# Mutating a minibinder against a cystatin domain-containing protein

The target was a cystatin domain-containing protein from Percomorphaceae.

Target sequence: MMGLRTLLLVSLFAALEPMLAAGSHRGRSMPGSPVNISREDRGLRRAVLAAAQFFNNQSNDAFLFKPSAVLGAQRQIIKGIRYFVDLEISRTVCRKRDDNNSNLSSCDLQPAGRLQQTIQCHTEVWVISWQNATRTQVFHCRA

Starting binder: MEEEIKKIVREFIKENGGKIFKVDPKNFKITIKRSEEDPEEYLIQLIDKDGQKYYGVYYSDSDELLLYQ

The predicted pose of the binder on its target:
Amino acid sequence: MMGLRTLLLVSLFAALEPMLAAGSHRGRSMPGSPVNISREDRGLRRAVLAAAQFFNNQSNDAFLFKPSAVLGAQRQIIKGIRYFVDLEISRTVCRKRDDNNSNLSSCDLQPAGRLQQTIQCHTEVWVISWQNATRTQVFHCRA
Amino acid sequence: MEEEIKKIVREFIKENGGKIFKVDPKNFKITIKRSEEDPEEYLIQLIDKDGQKYYGVYYSDSDELLLYQ
């Protein structure tokens, strides 16, 4: 006799069918309102790096900071791609005077200790990938 | 890969172009170039018969397409 477990499995599969059908054209986006995106969204990389470079240009710190975590992100397609990102930036071992701001990916983070610092920030970055152009429109951090 | 991406773009425009993109699928030029920084990122430019330009990006690892004016 098919038990209660079989009925639950059937119900679970039925609940999943709409999601699978919706995924047949997944990842197609056009101009519209902001939508939530994964922290691993590949387009975020350019946006979060640009934001960290913007911070470093304004900072008086001896070291460069780089993105260390994405806490949440949205994307809006409006004559380009605008990213709305809550992120952490963390101090690296690269000194600001050595001018590695265009190559932050190569900078290791400070190890745990007195030089380690992580800052939570909100940023809004407009990206036009065809022109390799970015513009950081909003950037603010909290202690 | 380029021809696959062009097919994806034409299908998307055919399904959705009338509302946002006034592009005749028969009458536009698609140019694709690979990103210098990300091997999975493909940059897209469309030019319609009137010279109007549209832009986008395709991510081959996630099968994700973004198009905009």

Every structure and outcome here was computed, and none was measured in a laboratory.

1. The first mutant changed binder phenylalanine 12 to histidine and tyrosine 68 to threonine. In a word, the prediction was worse. His12 kept the contacts with target Arg28 and Met30. Tyr68 had lain against target Ile77, Lys79, Gly80 and Ile81, whereas the smaller threonine hydrogen-bonded to the Lys79 backbone and met Trp130. Losing the ring may have hurt, although neither mutation was tested alone.

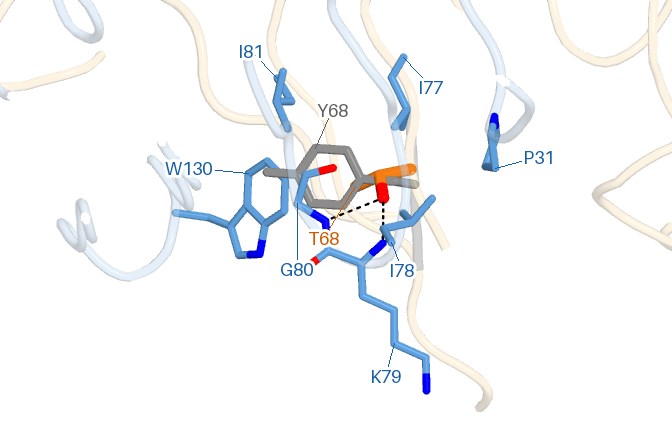
Tyrosine 68 to threonine near target Ile77, Lys79, Ile81 and Trp130, with the old side chain gray, the new one orange and target residues blue. Throughout, dashed lines are the polar contacts of just the one model drawn; the text follows the consensus of the predictions, so the two can differ.

2. Once tyrosine 55 to lysine, leucine 66 to tyrosine and leucine 67 to isoleucine were introduced, predicted binding became far weaker. Tyr55 had rested against target Trp130, Leu66 against Ser29, Arg75, Ile77 and Ile81, and Leu67 had paired backbones with Ser29. No reliable complex emerged, leaving the responsible mutation unknown.

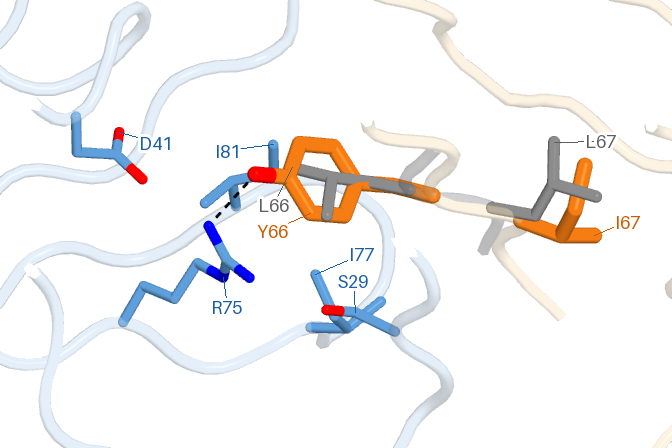
Leucine 66 to tyrosine and leucine 67 to isoleucine, near target Ser29, Arg75, Ile77 and Ile81.

3. With glutamate 41 to tyrosine and leucine 43 to asparagine installed, the binder proved far inferior in the prediction. These strand residues had supplied a salt bridge to target Arg46 and contact with Ser129 and Trp130. The mutant could not be placed with confidence, perhaps because it lacked both the charge and the nonpolar surface.

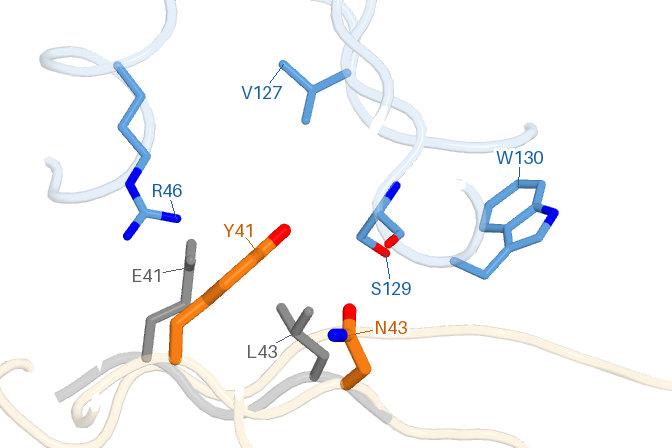
Glutamate 41 to tyrosine and leucine 43 to asparagine, near target Arg46, Ser129 and Trp130.

4. The glutamate 37 to phenylalanine mutation boosted predicted affinity. The loop glutamate had only grazed target Arg46, but the ring settled against Arg45, Arg46 and Leu49 on a target helix. Arginine has a hydrocarbon stem and a flat charged end, both plausible partners for an aromatic ring. This mutant became the working design.

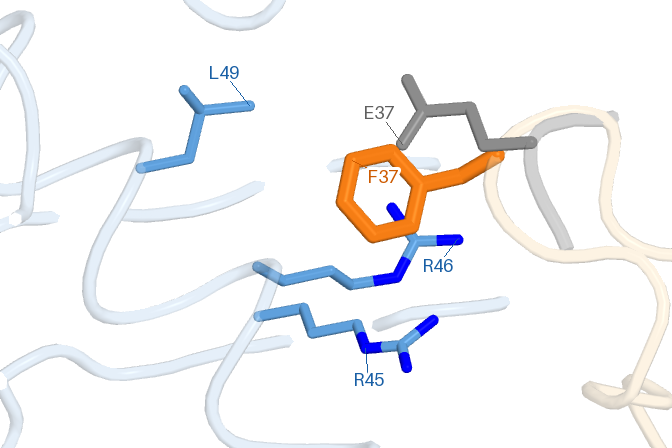
Glutamate 37 to phenylalanine, near target Arg45, Arg46 and Leu49.

5. Given tyrosine 59 to glutamate, the binder was expected to bind far worse. The strand tyrosine had leaned on target Arg42, which glutamate scarcely reached, and binder Phe37 also lost target Arg45. An opposite charge apparently could not replace the ring's broad contact.

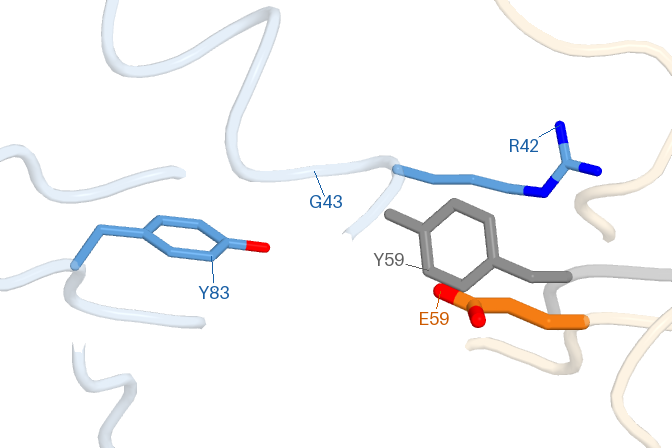
Tyrosine 59 to glutamate, near target Arg42, Gly43 and Tyr83.

6. The computed verdict on lysine 7 to threonine was neutral. Neither side chain at this helix position made lasting contact with the target, so the working design stayed as it was.

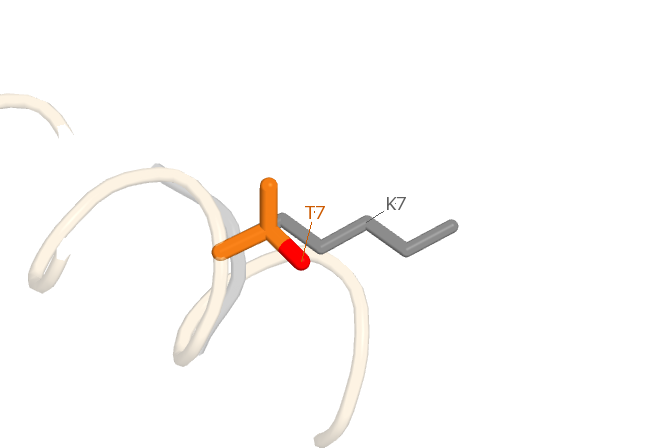
Lysine 7 to threonine, with no target residue close enough to draw.

7. Once asparagine 16 to methionine was introduced, modelled binding became neither tighter nor weaker. The loop asparagine had brushed target Met30, and methionine found no steady partner. So faint a contact seemed dispensable, and the mutation was not kept.

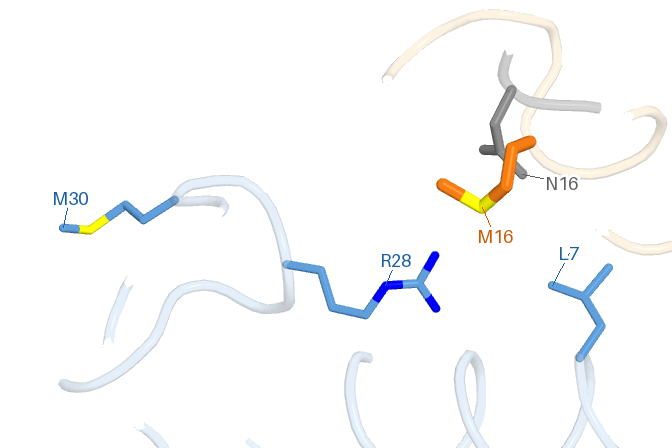
Asparagine 16 to methionine, near target Leu7, Arg28 and Met30.

8. With tyrosine 55 to arginine and aspartate 63 to glutamate installed, the binder was predicted to be far inferior, and its placement became uncertain. Asp63 had touched target Arg5 and held Arg28 through a salt bridge and a backbone hydrogen bond. As in mutant 2, a positive charge replaced the ring beside target Trp130, casting suspicion on position 55 without isolating it.

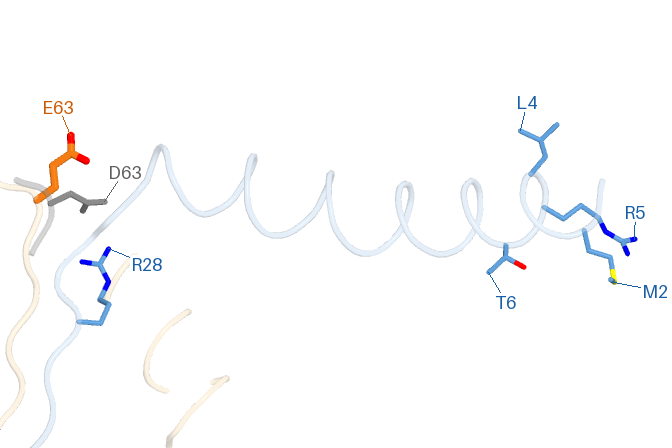
Aspartate 63 to glutamate, near target Arg5 and Arg28.

9. Together, tyrosine 58 to leucine and leucine 65 to aspartate severely compromised predicted affinity. Tyr58 had only skimmed target Arg5 and Arg28, while Leu65 had touched Arg28 and paired backbones with Gly27 and Ser29. Aspartate generally suits strands poorly and may have disturbed that pairing, but there was no trustworthy complex to inspect.

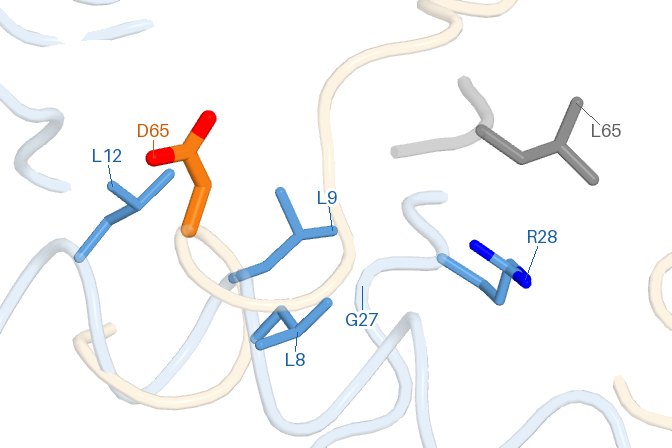
Leucine 65 to aspartate, overlaid on the earlier design's pose near target Leu8, Gly27 and Arg28.

10. Given serine 62 to phenylalanine and glutamate 64 to leucine, the binder was expected to bind far worse, with no dependable binding arrangement. Ser62 had lacked a steady partner. Glu64 had formed a salt bridge with target Arg75, despite sitting near the like-charged Asp41. Either losing that bridge or adding loop bulk could have contributed.

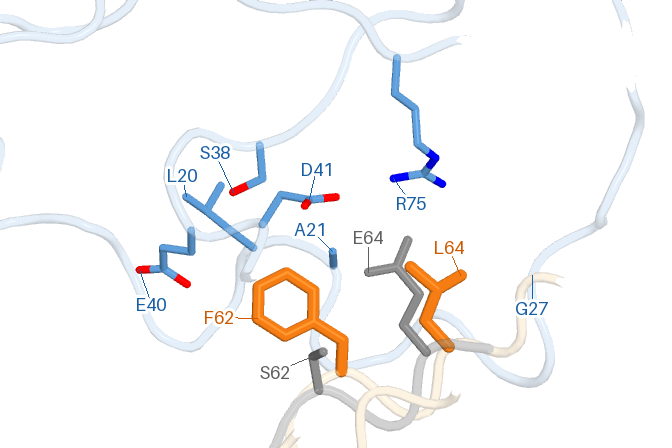
Serine 62 to phenylalanine and glutamate 64 to leucine, near target Glu40, Asp41 and Arg75.

11. Lysine 33 to arginine could be summed up as neutral in the prediction. Arginine still lay against target Trp130 but lost lysine's hydrogen bond to its backbone, suggesting that the bond mattered little. The working design retained lysine.

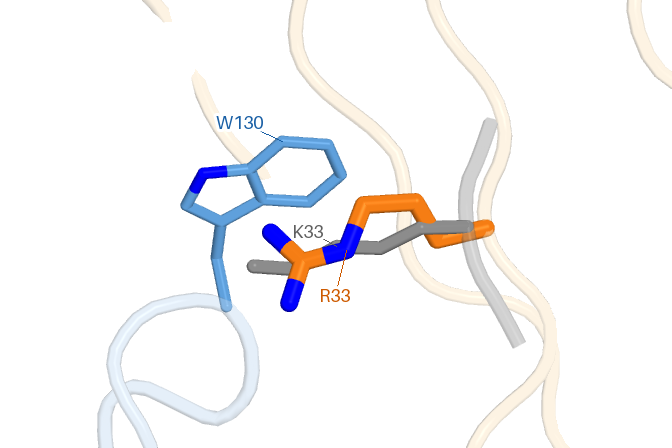
Lysine 33 to arginine, beside target Trp130.

12. Once glutamate 40 to leucine and serine 62 to glutamine were introduced, modelled binding became tighter. The binder shifted, with Leu40 preserving the contact with target Arg42. Gln62, longer than serine, reached the backbone of target Glu40 and Arg42 and formed hydrogen bonds. These offered a plausible explanation, though the mutations were not separated. Both entered the working design.

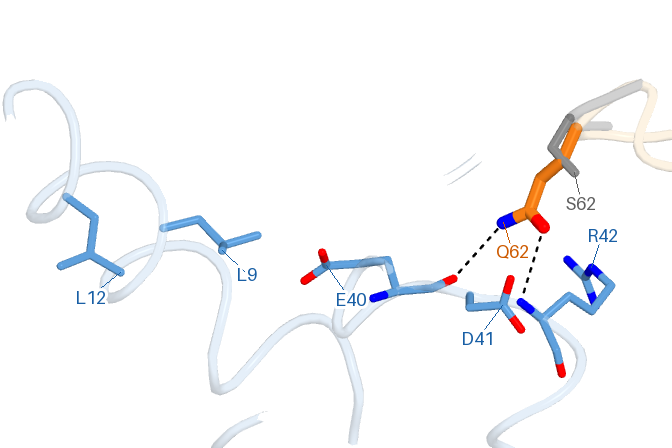
Serine 62 to glutamine, near target Glu40, Asp41 and Arg42.

13. With valine 23 to glycine installed, the binder proved roughly equivalent in the prediction. Neither residue at this strand position engaged the target. Elsewhere, binder Asp63 and Tyr68 gained target Arg26 and Pro31, respectively, while binder Leu66 lost target Ser29. The mutation was not carried forward.

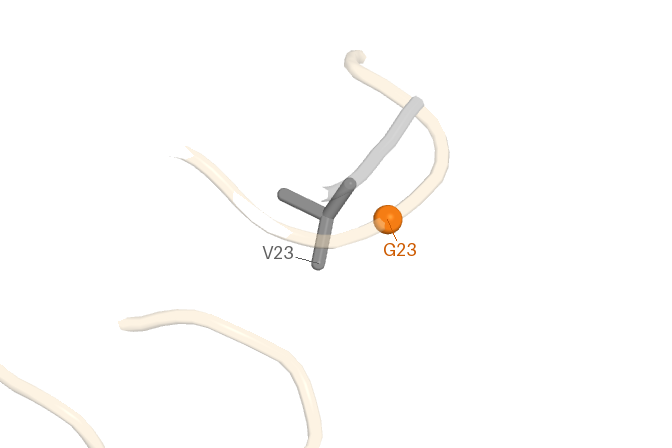
Valine 23 to glycine, with no target residue close enough to draw.

14. The isoleucine 8 to leucine mutation left predicted affinity about the same. This helix position traded a glancing contact with target Arg28 for contact with Arg5. The binder moved, losing contacts with target Met30 and a hydrogen bond to Arg28 at no apparent net cost. Ile8 stayed.

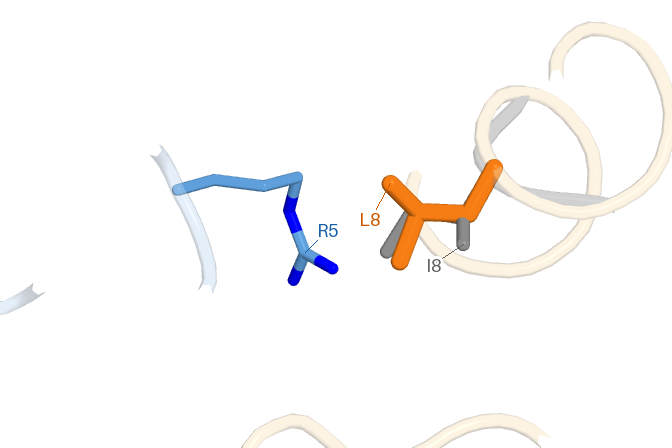
Isoleucine 8 to leucine near target Arg5, with the old binder overlaid on the new pose.

15. Given phenylalanine 12 to arginine, proline 25 to leucine and leucine 46 to isoleucine, the binder was expected to bind better. Position 12 let go of target Arg28 and Met30, and the other two positions still lacked steady target contacts. Binder Gln62 gained target Asp41, but binder Asp63 lost its bonds to target Arg28. These contacts did not explain the gain. All three mutations joined the working design.

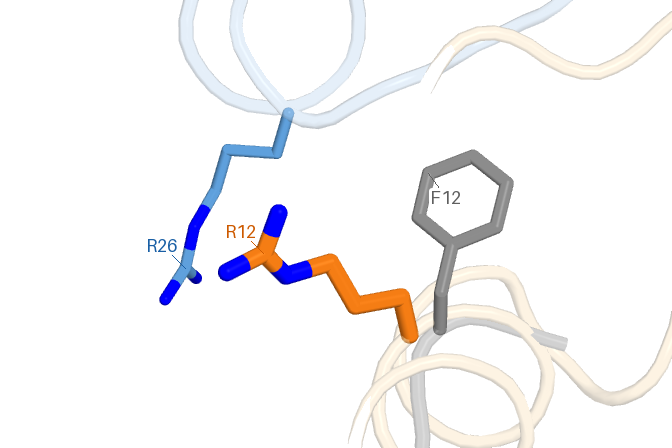
Phenylalanine 12 to arginine near target Arg26, with the old binder overlaid on the new pose.

16. For isoleucine 20 to glutamate, the one-word prediction was better. This strand position had already lost its target contacts, and glutamate made none. The binder shifted, Lys33 lost its hydrogen bond to target Trp130, and Gln62 lay less closely against target Asp41 and Arg42. The contacts again offered no explanation, but the mutant became the working design.

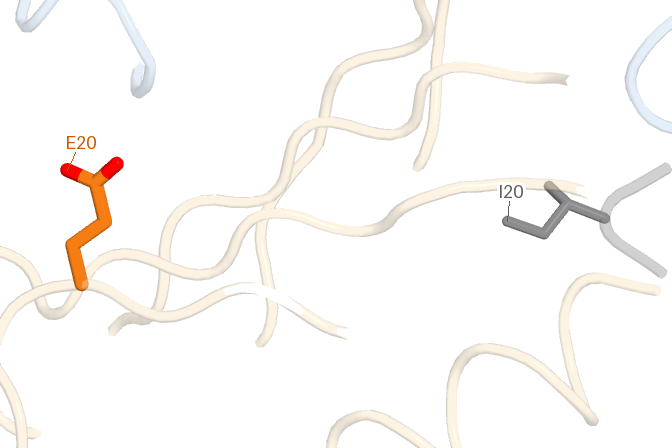
Isoleucine 20 to glutamate, with the old binder overlaid on the new pose and no target residue close enough to draw.

17. Once serine 35 to lysine was introduced, predicted binding became far weaker. The loop serine had hydrogen-bonded to target Arg46, whereas lysine put a positive charge beside it. Repulsion probably drove the accompanying shift, in which binder Phe37 lost target Arg45, Arg46 and Leu49.

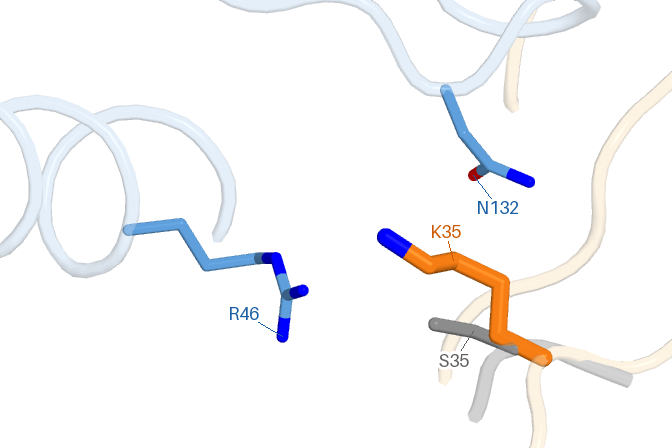
Serine 35 to lysine, near target Arg46 and Asn132.

18. With isoleucine 44 to aspartate and glutamine 69 to tyrosine installed, the modelled binder proved far inferior. Position 44 remained marginal to target Trp130, while the terminal residue went from grazing target Lys79 to resting against Arg28. The binder moved, breaking Phe37's contact with target Arg45 and Gln62's hydrogen bond to target Arg42. Aspartate may have unsettled its strand, but neither mutation was isolated.

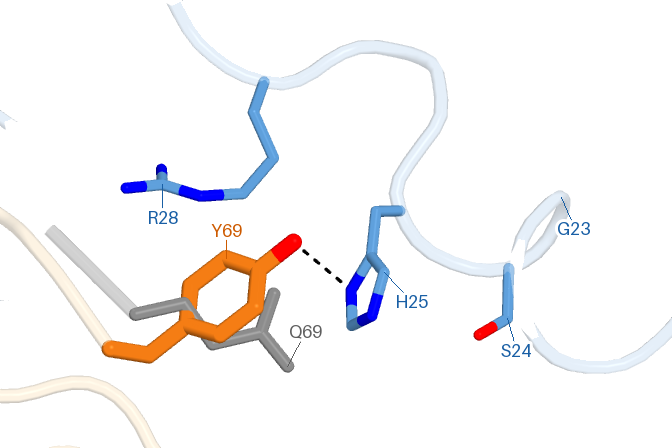
Glutamine 69 to tyrosine, near target Ser24, His25 and Arg28.

The best design overall was mutant 16, predicted to bind far better than the starting binder, with a confidently modelled interface. It carried Arg12, Glu20, Leu25, Phe37, Leu40, Ile46 and Gln62.

Final binder: MEEEIKKIVRERIKENGGKEFKVDLKNFKITIKRSEFDPLEYLIQIIDKDGQKYYGVYYSDQDELLLYQ

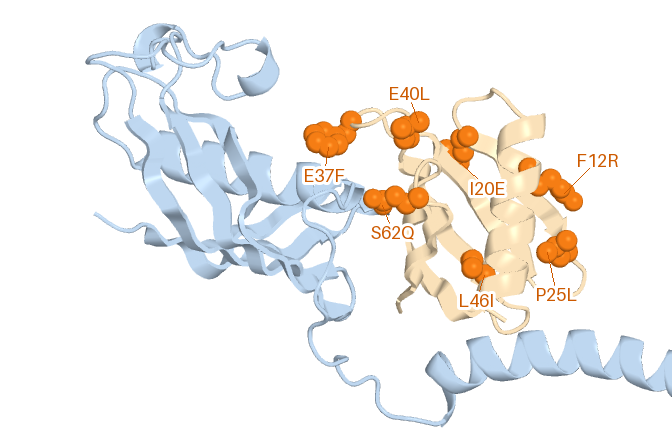
The whole final complex, with the target pale blue, the binder pale orange and side chains that differ from the start as orange spheres.

The predictions favored a binder that met the target's arginine-rich helix with both rings and acids. Binder Phe37 covered target Arg45, Arg46 and Leu49, and binder Tyr59 covered target Arg42 and Gly43; single mutations supported a ring over glutamate at both positions. Around them, binder Asp38, Glu41 and Asp61 supplied salt bridges, while Ser35 and Gln62 offered uncharged hydrogen-bonding groups.

The favored design also surrounded target Trp130 with binder Thr31, Lys33, Leu43, Gln45 and Tyr55. It set the largely nonpolar binder Leu66 and Tyr68 against the target patch around Ile77 and Ile81, and paired binder Glu64 with target Arg75. Contacts with target Arg28 through Pro31 were absent from the final interface and appeared dispensable in that design.

The predictions argued most directly against lysine at binder position 35, beside target Arg46, and against trading Tyr59 for an acid. More tentatively, because the mutations came in groups, they favored keeping Tyr55, Tyr68, Glu41 and Glu64, and avoiding polar replacements for the strand residues Leu43, Ile44 and Leu65.